A nanobody against a bacterial alpha galactosidase domain

A protein surface that mixes exposed aromatic and aliphatic side chains with charged ones poses a double problem: a binder must cover the greasy groups while leaving the polar ones with partners or access to water. Here that surface belonged to a bacterial alpha galactosidase C-terminal beta sandwich domain-containing protein, and the binder was a nanobody.

Target sequence: MGLLTNVEVLEVNQDPLGRQADRIVEGDGWEIWAKEMEDGSKAVGLFNLDAYDHKTVRVDFQALGFSIGSLRVRDLWRQKDLGTFDGHFEAEVAPHGVVLIRIFQK

Starting nanobody: EVQLLESGGGLVQPGGSLRLSCAASGFTFSSYAMSWVRQAPGKGPEWVSGIFPQGGFIYYADSVKGRFTISRDNSKNTLYLQMNSLRAEDTAVYYCARFKPSPDSGEAAIDYRGQGTLVTVSS

Backbone model:
Amino acid sequence: MGLLTNVEVLEVNQDPLGRQADRIVEGDGWEIWAKEMEDGSKAVGLFNLDAYDHKTVRVDFQALGFSIGSLRVRDLWRQKDLGTFDGHFEAEVAPHGVVLIRIFQK
Amino acid sequence: EVQLLESGGGLVQPGGSLRLSCAASGFTFSSYAMSWVRQAPGKGPEWVSGIFPQGGFIYYADSVKGRFTISRDNSKNTLYLQMNSLRAEDTAVYYCARFKPSPDSGEAAIDYRGQGTLVTVSS
Repeated sequence: MGLLTNVEVLEVNQDPLGRQADRIVEGDGWEIWAKEMEDGSKAVGLFNLDAYDHKTVRVDFQALGFSIGSLRVRDLWRQKDLGTFDGHFEAEVAPHGVVLIRIFQK
Repeated sequence: EVQLLESGGGLVQPGGSLRLSCAASGFTFSSYAMSWVRQAPGKGPEWVSGIFPQGGFIYYADSVKGRFTISRDNSKNTLYLQMNSLRAEDTAVYYCARFKPSPDSGEAAIDYRGQGTLVTVSS
């Protein structure tokens, strides 16, 4: 597990814009939080607020302010490219869990 | 062995303040996202706040936003929750929780929580 040396999570924490994440979408027991990055990408947390059940949590790229329909997505916990996604990304998230991704405009 | 030891709870009047601490040991604290979860009598657990490693991504429940501040000091292996403008509805046992990252999936989820510290807000 490379979490202690996870430079991509570190970059999110140390981004020069110094911005905090804000909640951009909420649903029934889930929320999307996003942090703007200096390079125009966004760090996005997909949160499951349910104490007991897994939930499929979805983020629509338009809700993040992107105008491009197909965007590259990177999994920050695993430091892994997930590929490009058309209009949205979703993941199954454990109870009180979070999936952390970075979405790039190019 | 993993240990999370909460402290700082107690009896406080509405409008008052408390600062909770969580001393962590048995793991590399700076590598883990951490959170506070509370459970009021007869209620299910509520995810109050969370903080990523190094402090750059912070979550708050609507019920506490603007009143509570989560922080961490990685050099002291300690998680904090500053609670201001306390209300009767904040009465609960507050648990410090660790997120376990998954090497096989894109998520971190709670895998350990402490025994909790009781906060009572009453006139």

All structures and effects on binding were computed predictions, and none was measured. Residues are numbered sequentially along each chain, without an antibody numbering scheme.

In the starting model, the binder's framework Trp47 and CDR2 residues Phe52, Phe57 and Tyr59 covered a patch that included target Trp33, Phe47, Trp77, Val98 and Leu100. CDR3 met target Arg78, Ala94 and Val98. Each round altered the incumbent, the best design so far, and was judged against it.

Round 1 made Ser31→Asp in CDR1, and predicted affinity was essentially unchanged, so the incumbent stayed. Serine had rested against target Leu3, whereas aspartate lay against Leu4 in the same loop. Elsewhere, binder Glu107 gained target Val93 while binder Phe57 lost target Phe47, suggesting an even trade.

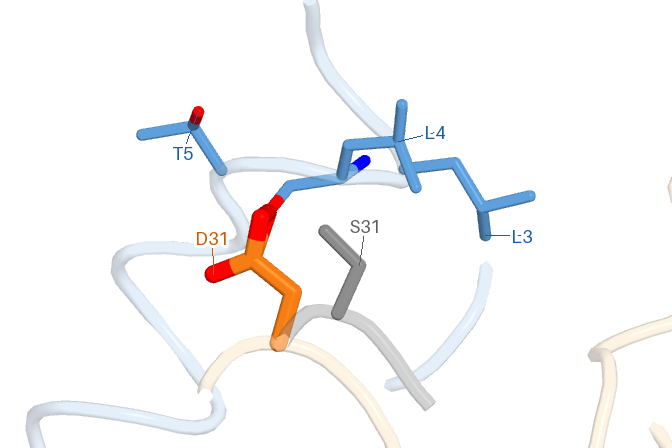
Ser31→Asp is shown near target Leu3, Leu4 and Thr5, with the old side chain gray, the new one orange and target residues blue. Each close-up shows one of several predicted models, with close polar atoms joined by dashes; the text counts only contacts that most of the models share.

Round 2 combined Thr28→Val in CDR1 with Gly106→Thr in CDR3, and was predicted to weaken binding. Thr28 had no consistent partner, while Gly106 only grazed target residues including Asp75, Arg78 and Val99. The variant could not be placed reliably, and neither substitution could be blamed alone.

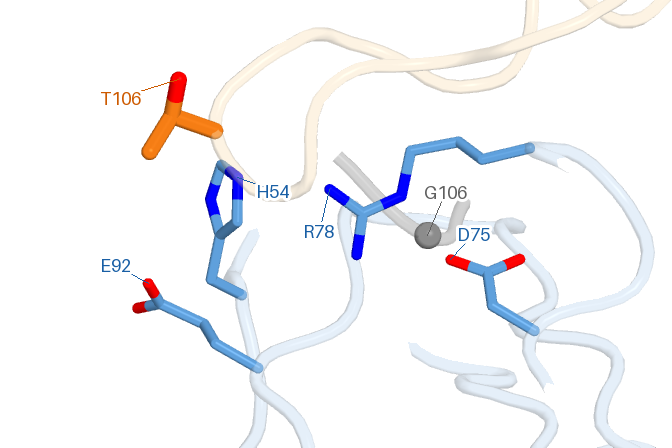
Gly106→Thr is overlaid on the earlier design's pose, near target His54, Asp75, Arg78 and Glu92.

In round 3, Ser105→Gly in CDR3 had a negative predicted effect. The serine's backbone had formed a hydrogen bond with target Arg78, and the variant's position was uncertain. Glycine retains the same backbone groups, so the cost may have come from a more flexible loop.

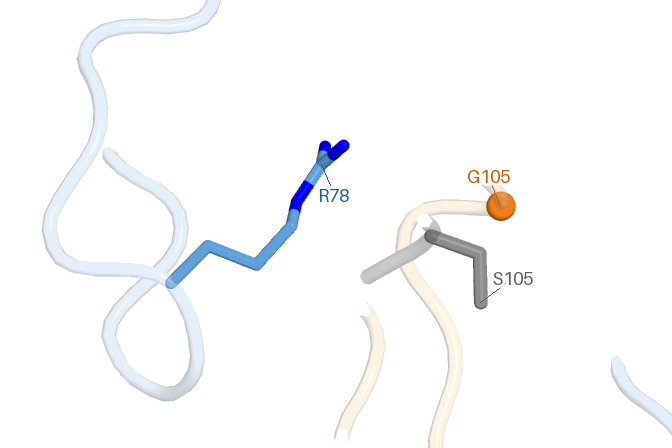
Ser105→Gly is shown beside target Arg78.

Round 4 paired Phe52→Tyr in CDR2 with Ile110→Arg in CDR3, and predicted affinity was far lower. Phe52 had nestled against target Trp77, Val98 and Leu100, while Ile110 brushed target His96. No dependable complex emerged. A hydroxyl in that greasy patch could be costly, but so could the new charge.

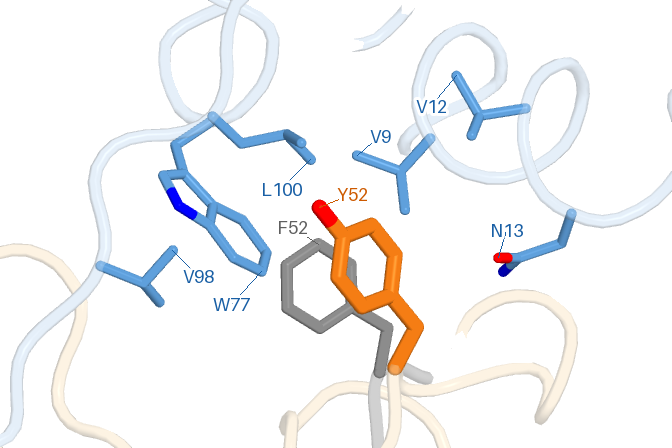
Phe52→Tyr is overlaid on the earlier design's pose, near target Asn13, Trp77, Val98 and Leu100.

Glu107→Leu, in CDR3, was expected to hurt greatly in round 5. Glutamate had lain against target Ala94 and hydrogen-bonded to its backbone. A leucine side chain cannot make that bond, and perhaps offered nothing in exchange, although the model was too uncertain to show this.

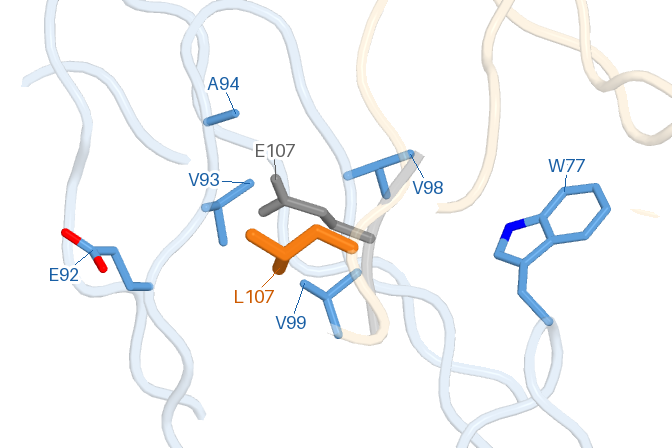
Glu107→Leu appears with target Glu92, Val93, Ala94 and Val99.

Round 6 introduced Ser105→Asp and Ala108→Phe into CDR3, and the variant was predicted to bind more weakly. Ser105 had bonded to target Arg78, while Ala108 touched target Trp77 and shared a backbone hydrogen bond with target Val98. Added bulk might disturb that close approach, but two changes and an unresolved binding mode left the cause open.

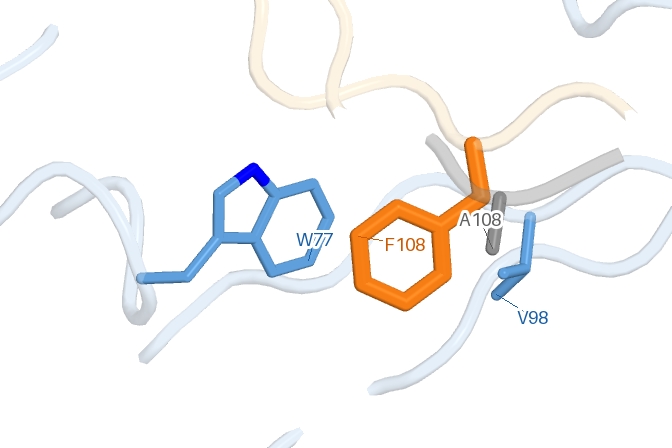
Ala108→Phe is shown beside target Trp77 and Val98.

Round 7 made Gly106→Tyr and Ala109→Arg in CDR3, which together were predicted to strengthen binding. Both old residues had only skimmed the target. Tyr106 now lay against target Leu82, Phe89, Ala91 and Val99, and Arg109 against target Ala94. Binder Trp47 and Pro53 also gained target Val98 and Val9, respectively. Covering hydrophobic strand residues with a ring is a plausible explanation, though the arginine's share was not separated. This variant became the incumbent.

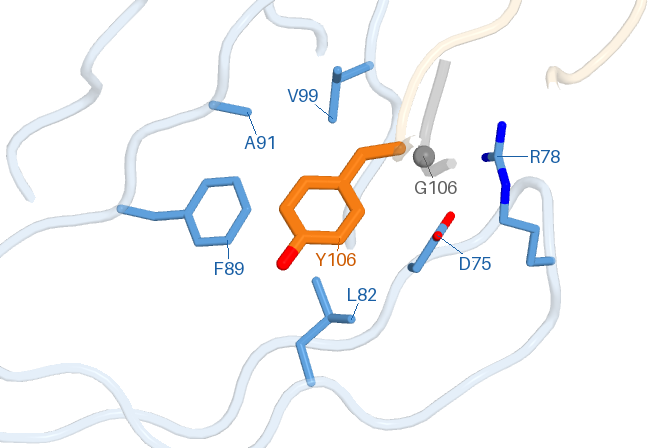
Gly106→Tyr appears with target Leu82, Phe89, Ala91 and Val99.

In round 8, Ala108→Leu lowered predicted affinity. Leucine kept the contact with target Trp77 and the backbone bond to target Val98, and added packing against that valine. Binder Pro53 also reached Trp77. These contacts did not explain the loss, although crowding beside the paired backbones is possible.

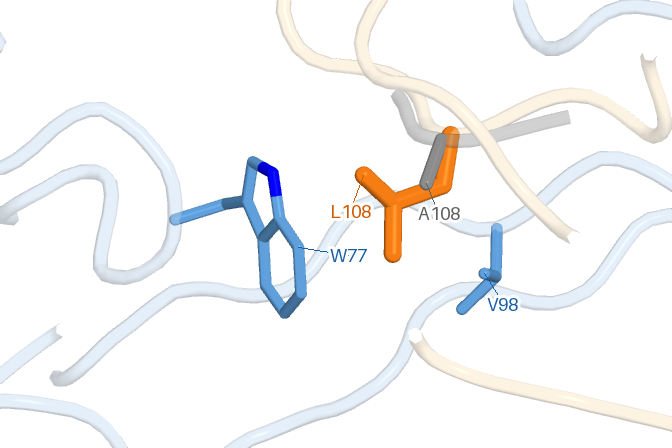
Ala108→Leu is shown beside target Trp77 and Val98.

Round 9 joined Gly56→Glu in CDR2 with Ile110→Trp in CDR3, and the predicted effect was strongly negative. The glycine backbone had bonded to Asn13 in a target helix, while Ile110 scarcely reached target His96. Both replacements added bulk, but no trustworthy arrangement showed which mattered.

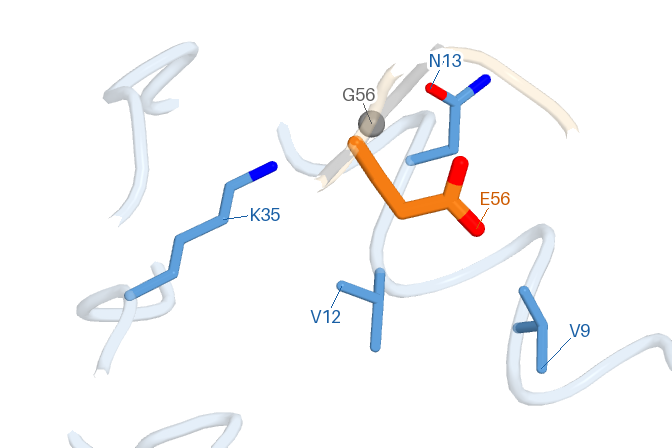
Gly56→Glu appears with target Val9, Val12, Asn13 and Lys35.

Round 10 tried Gly56→Thr alone, which was predicted to weaken binding sharply. In place of the complex with its backbone bond to target Asn13, there was no reliable fit. Glycine needs little room and adopts backbone angles that other residues resist, and either property could account for this result and the previous one.

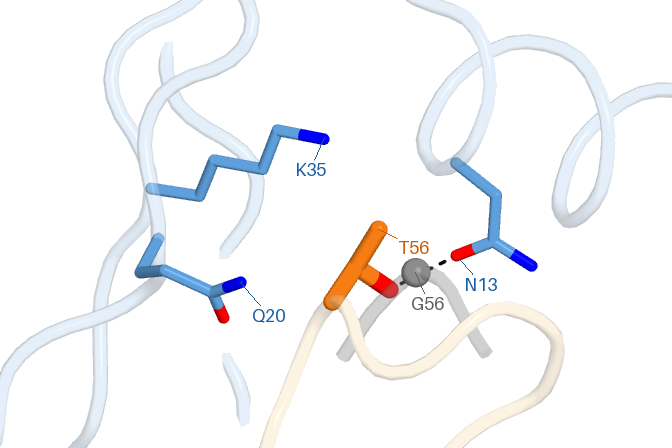
Gly56→Thr is shown near target Asn13, Gln20 and Lys35.

With Ala33→Arg in CDR1, the round 11 variant was predicted to bind far more weakly. Alanine had just reached target Trp77, and the arginine variant found no convincing placement. A long, charged side chain was probably difficult to accommodate beside that ring.

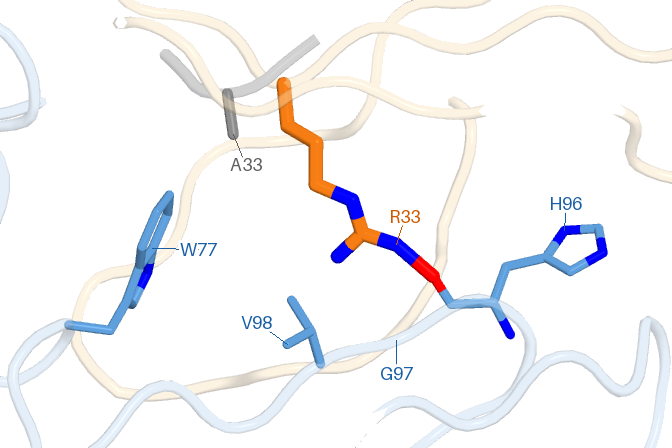
Ala33→Arg appears with target Trp77, His96, Gly97 and Val98.

Round 12 made Glu107→Tyr, and predicted affinity was far higher. In the incumbent, glutamate had rested on target Ala94 and Val99. Tyrosine covered target Val93 and Ala94 and made a backbone hydrogen bond to target Arg78, while binder Ala33 settled against target Trp77. Leucine had fared badly here, albeit in an earlier background, so the gain probably reflected the ring's shape or polar tip more than simple removal of charge. The substitution was carried forward.

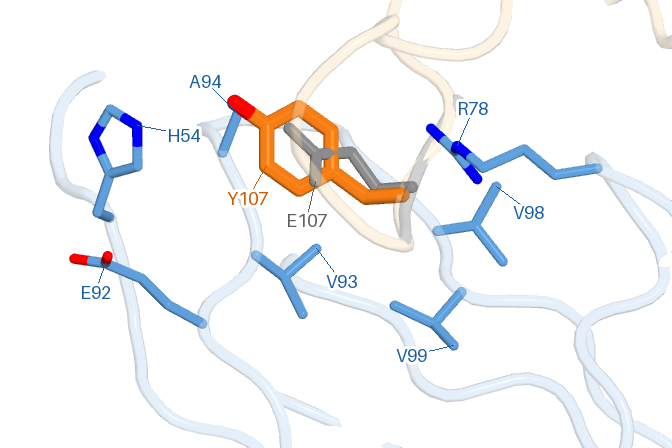
Glu107→Tyr is shown with target Arg78, Glu92, Val93 and Ala94.

In round 13, Tyr32→Phe in CDR1 and Phe52→Asn in CDR2 were together expected to hurt severely. Tyr32 had touched target Leu4, and Phe52 had engaged target Phe47, Trp77, Val98 and Leu100. The variant's contacts could not be established. Losing a central ring seems the likelier cause, but neither change was tested alone.

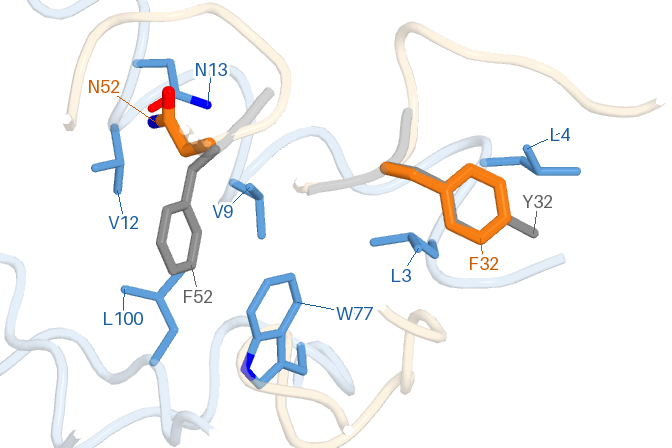
Phe52→Asn and Tyr32→Phe are overlaid on the earlier design's pose, near target Leu3, Leu4, Trp77 and Leu100.

Round 14 combined Tyr106→Ile with Tyr107→Val, and predicted affinity fell steeply. The tyrosines had spanned target Leu82, Phe89, Ala91, Val93, Ala94 and Val99, with both backbones bonded to target Arg78. The variant had no well-defined position. Its shorter, beta-branched side chains may have lacked reach or altered the loop's shape.

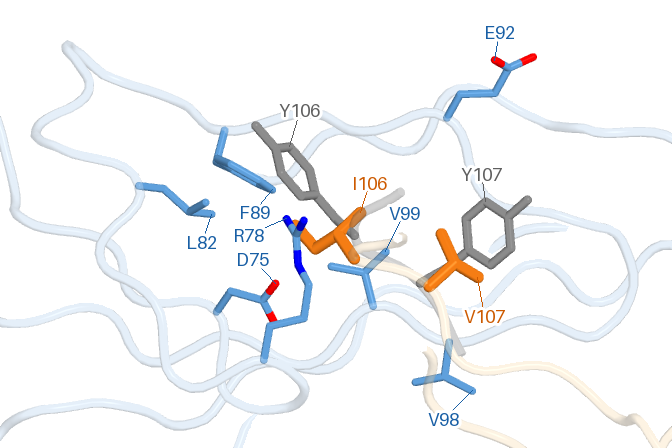
Tyr106→Ile and Tyr107→Val appear with target Arg78, Leu82, Phe89 and Val99.

Pro53→Leu, in CDR2, had a positive predicted effect in round 15. Leucine preserved proline's contact with target Val9 and backbone bond to target Asn13, and also reached target Val12 and Leu100. Neighbouring binder Gln54 exchanged packing on target Leu10 and Asn13 for packing on Val9 and a backbone bond to Asn13, while binder Ser31 lost a bond to target Leu4. Better filling of the hydrophobic space between helix and strand plausibly outweighed those losses. Leu53 joined the incumbent.

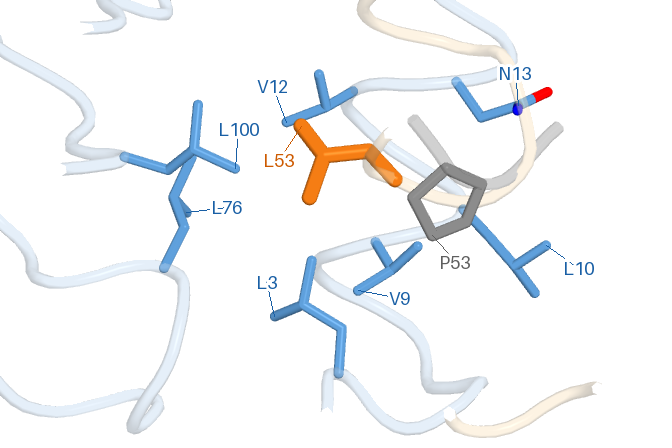
Pro53→Leu is shown with target Val9, Val12, Asn13 and Leu100.

Round 16 made Phe57→Leu in CDR2, leaving predicted binding about the same and the incumbent in place. Leucine retained target Ala21 and Phe47 but gave up Trp33, Lys35, Ala43, Val44, Gly45 and Leu100. The contacts did not explain this tolerance, a reminder that touching many residues need not make a side chain essential.

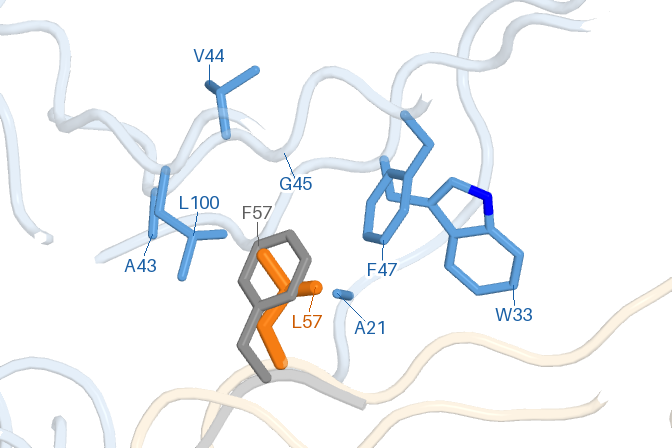
Phe57→Leu appears with target Ala21, Trp33, Phe47 and Leu100.

Round 17 paired Ala33→Ile with Tyr106→Leu and was predicted to weaken binding. Isoleucine kept target Trp77 and added Leu3. Leucine held the backbone bond to target Arg78 and touched target Leu82 and Val99, but no longer reached Phe89 or Ala91. Among other shifts, binder Gly55 and Gly56 gained backbone bonds, and binder Tyr107 lost target Glu92. Reduced coverage at position 106 is a reasonable suspect, though the isoleucine may have contributed.

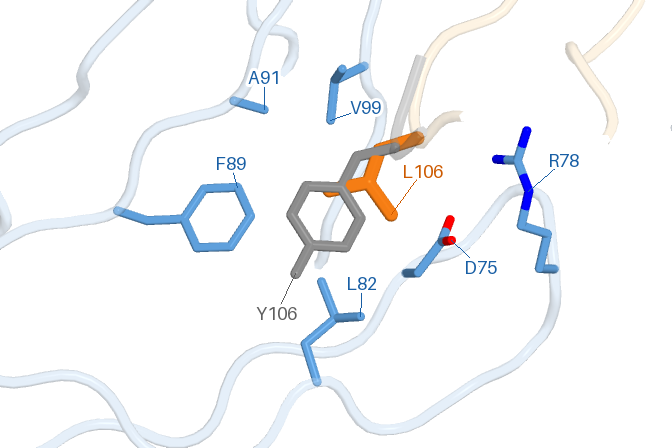
Tyr106→Leu is shown with target Leu82, Phe89, Ala91 and Val99.

Round 18 applied Ser31→Asp to the current incumbent, and the predicted effect was again neutral, so serine stayed. Its backbone had bonded to that of target Leu3, whereas aspartate only brushed target Gly2 and Leu3. That bond apparently contributed little.

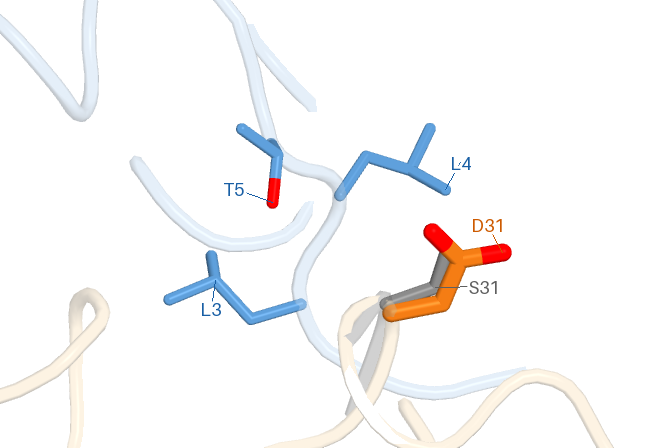
Ser31→Asp appears beside target Leu3, Leu4 and Thr5.

The best design overall was the round 15 variant, carrying Pro53→Leu, Gly106→Tyr, Glu107→Tyr and Ala109→Arg. Its interface was modelled with confidence, and it was predicted to bind far more tightly than the start.

Final nanobody: EVQLLESGGGLVQPGGSLRLSCAASGFTFSSYAMSWVRQAPGKGPEWVSGIFLQGGFIYYADSVKGRFTISRDNSKNTLYLQMNSLRAEDTAVYYCARFKPSPDSYYARIDYRGQGTLVTVSS

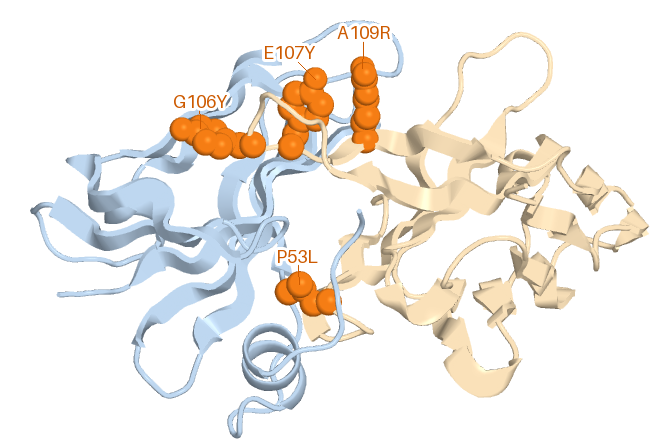
The whole final complex is shown with the target pale blue, the binder pale orange and side chains that differ from the start as orange spheres.

For this target, the predictions favored broad hydrophobic coverage supported by backbone hydrogen bonds. In CDR3, that meant tyrosine at 107 over target Val93 and Ala94, and tyrosine at 106, introduced alongside Arg109, reaching target Leu82, Phe89, Ala91 and Val99. In CDR2, they favored leucine at 53 against the target helix and keeping Phe52 beside target Trp77, although Phe52 was changed only in pairs. Binder Trp47 and Tyr59 also covered the site but were never varied. Binder position 57 accepted phenylalanine or leucine, and position 31 serine or aspartate.

The predictions also favored keeping binder Ala33, Gly56, Ser105 and Ala108, small residues close to target Trp77 or involved in backbone bonds. They argued against arginine at 33, threonine at 56, glycine at 105 and leucine at 107 or 108, and, on evidence from pairs, against replacing the CDR3 tyrosines with aliphatic side chains. Added bulk was expected to help only where its shape suited the neighbouring hydrophobic surface.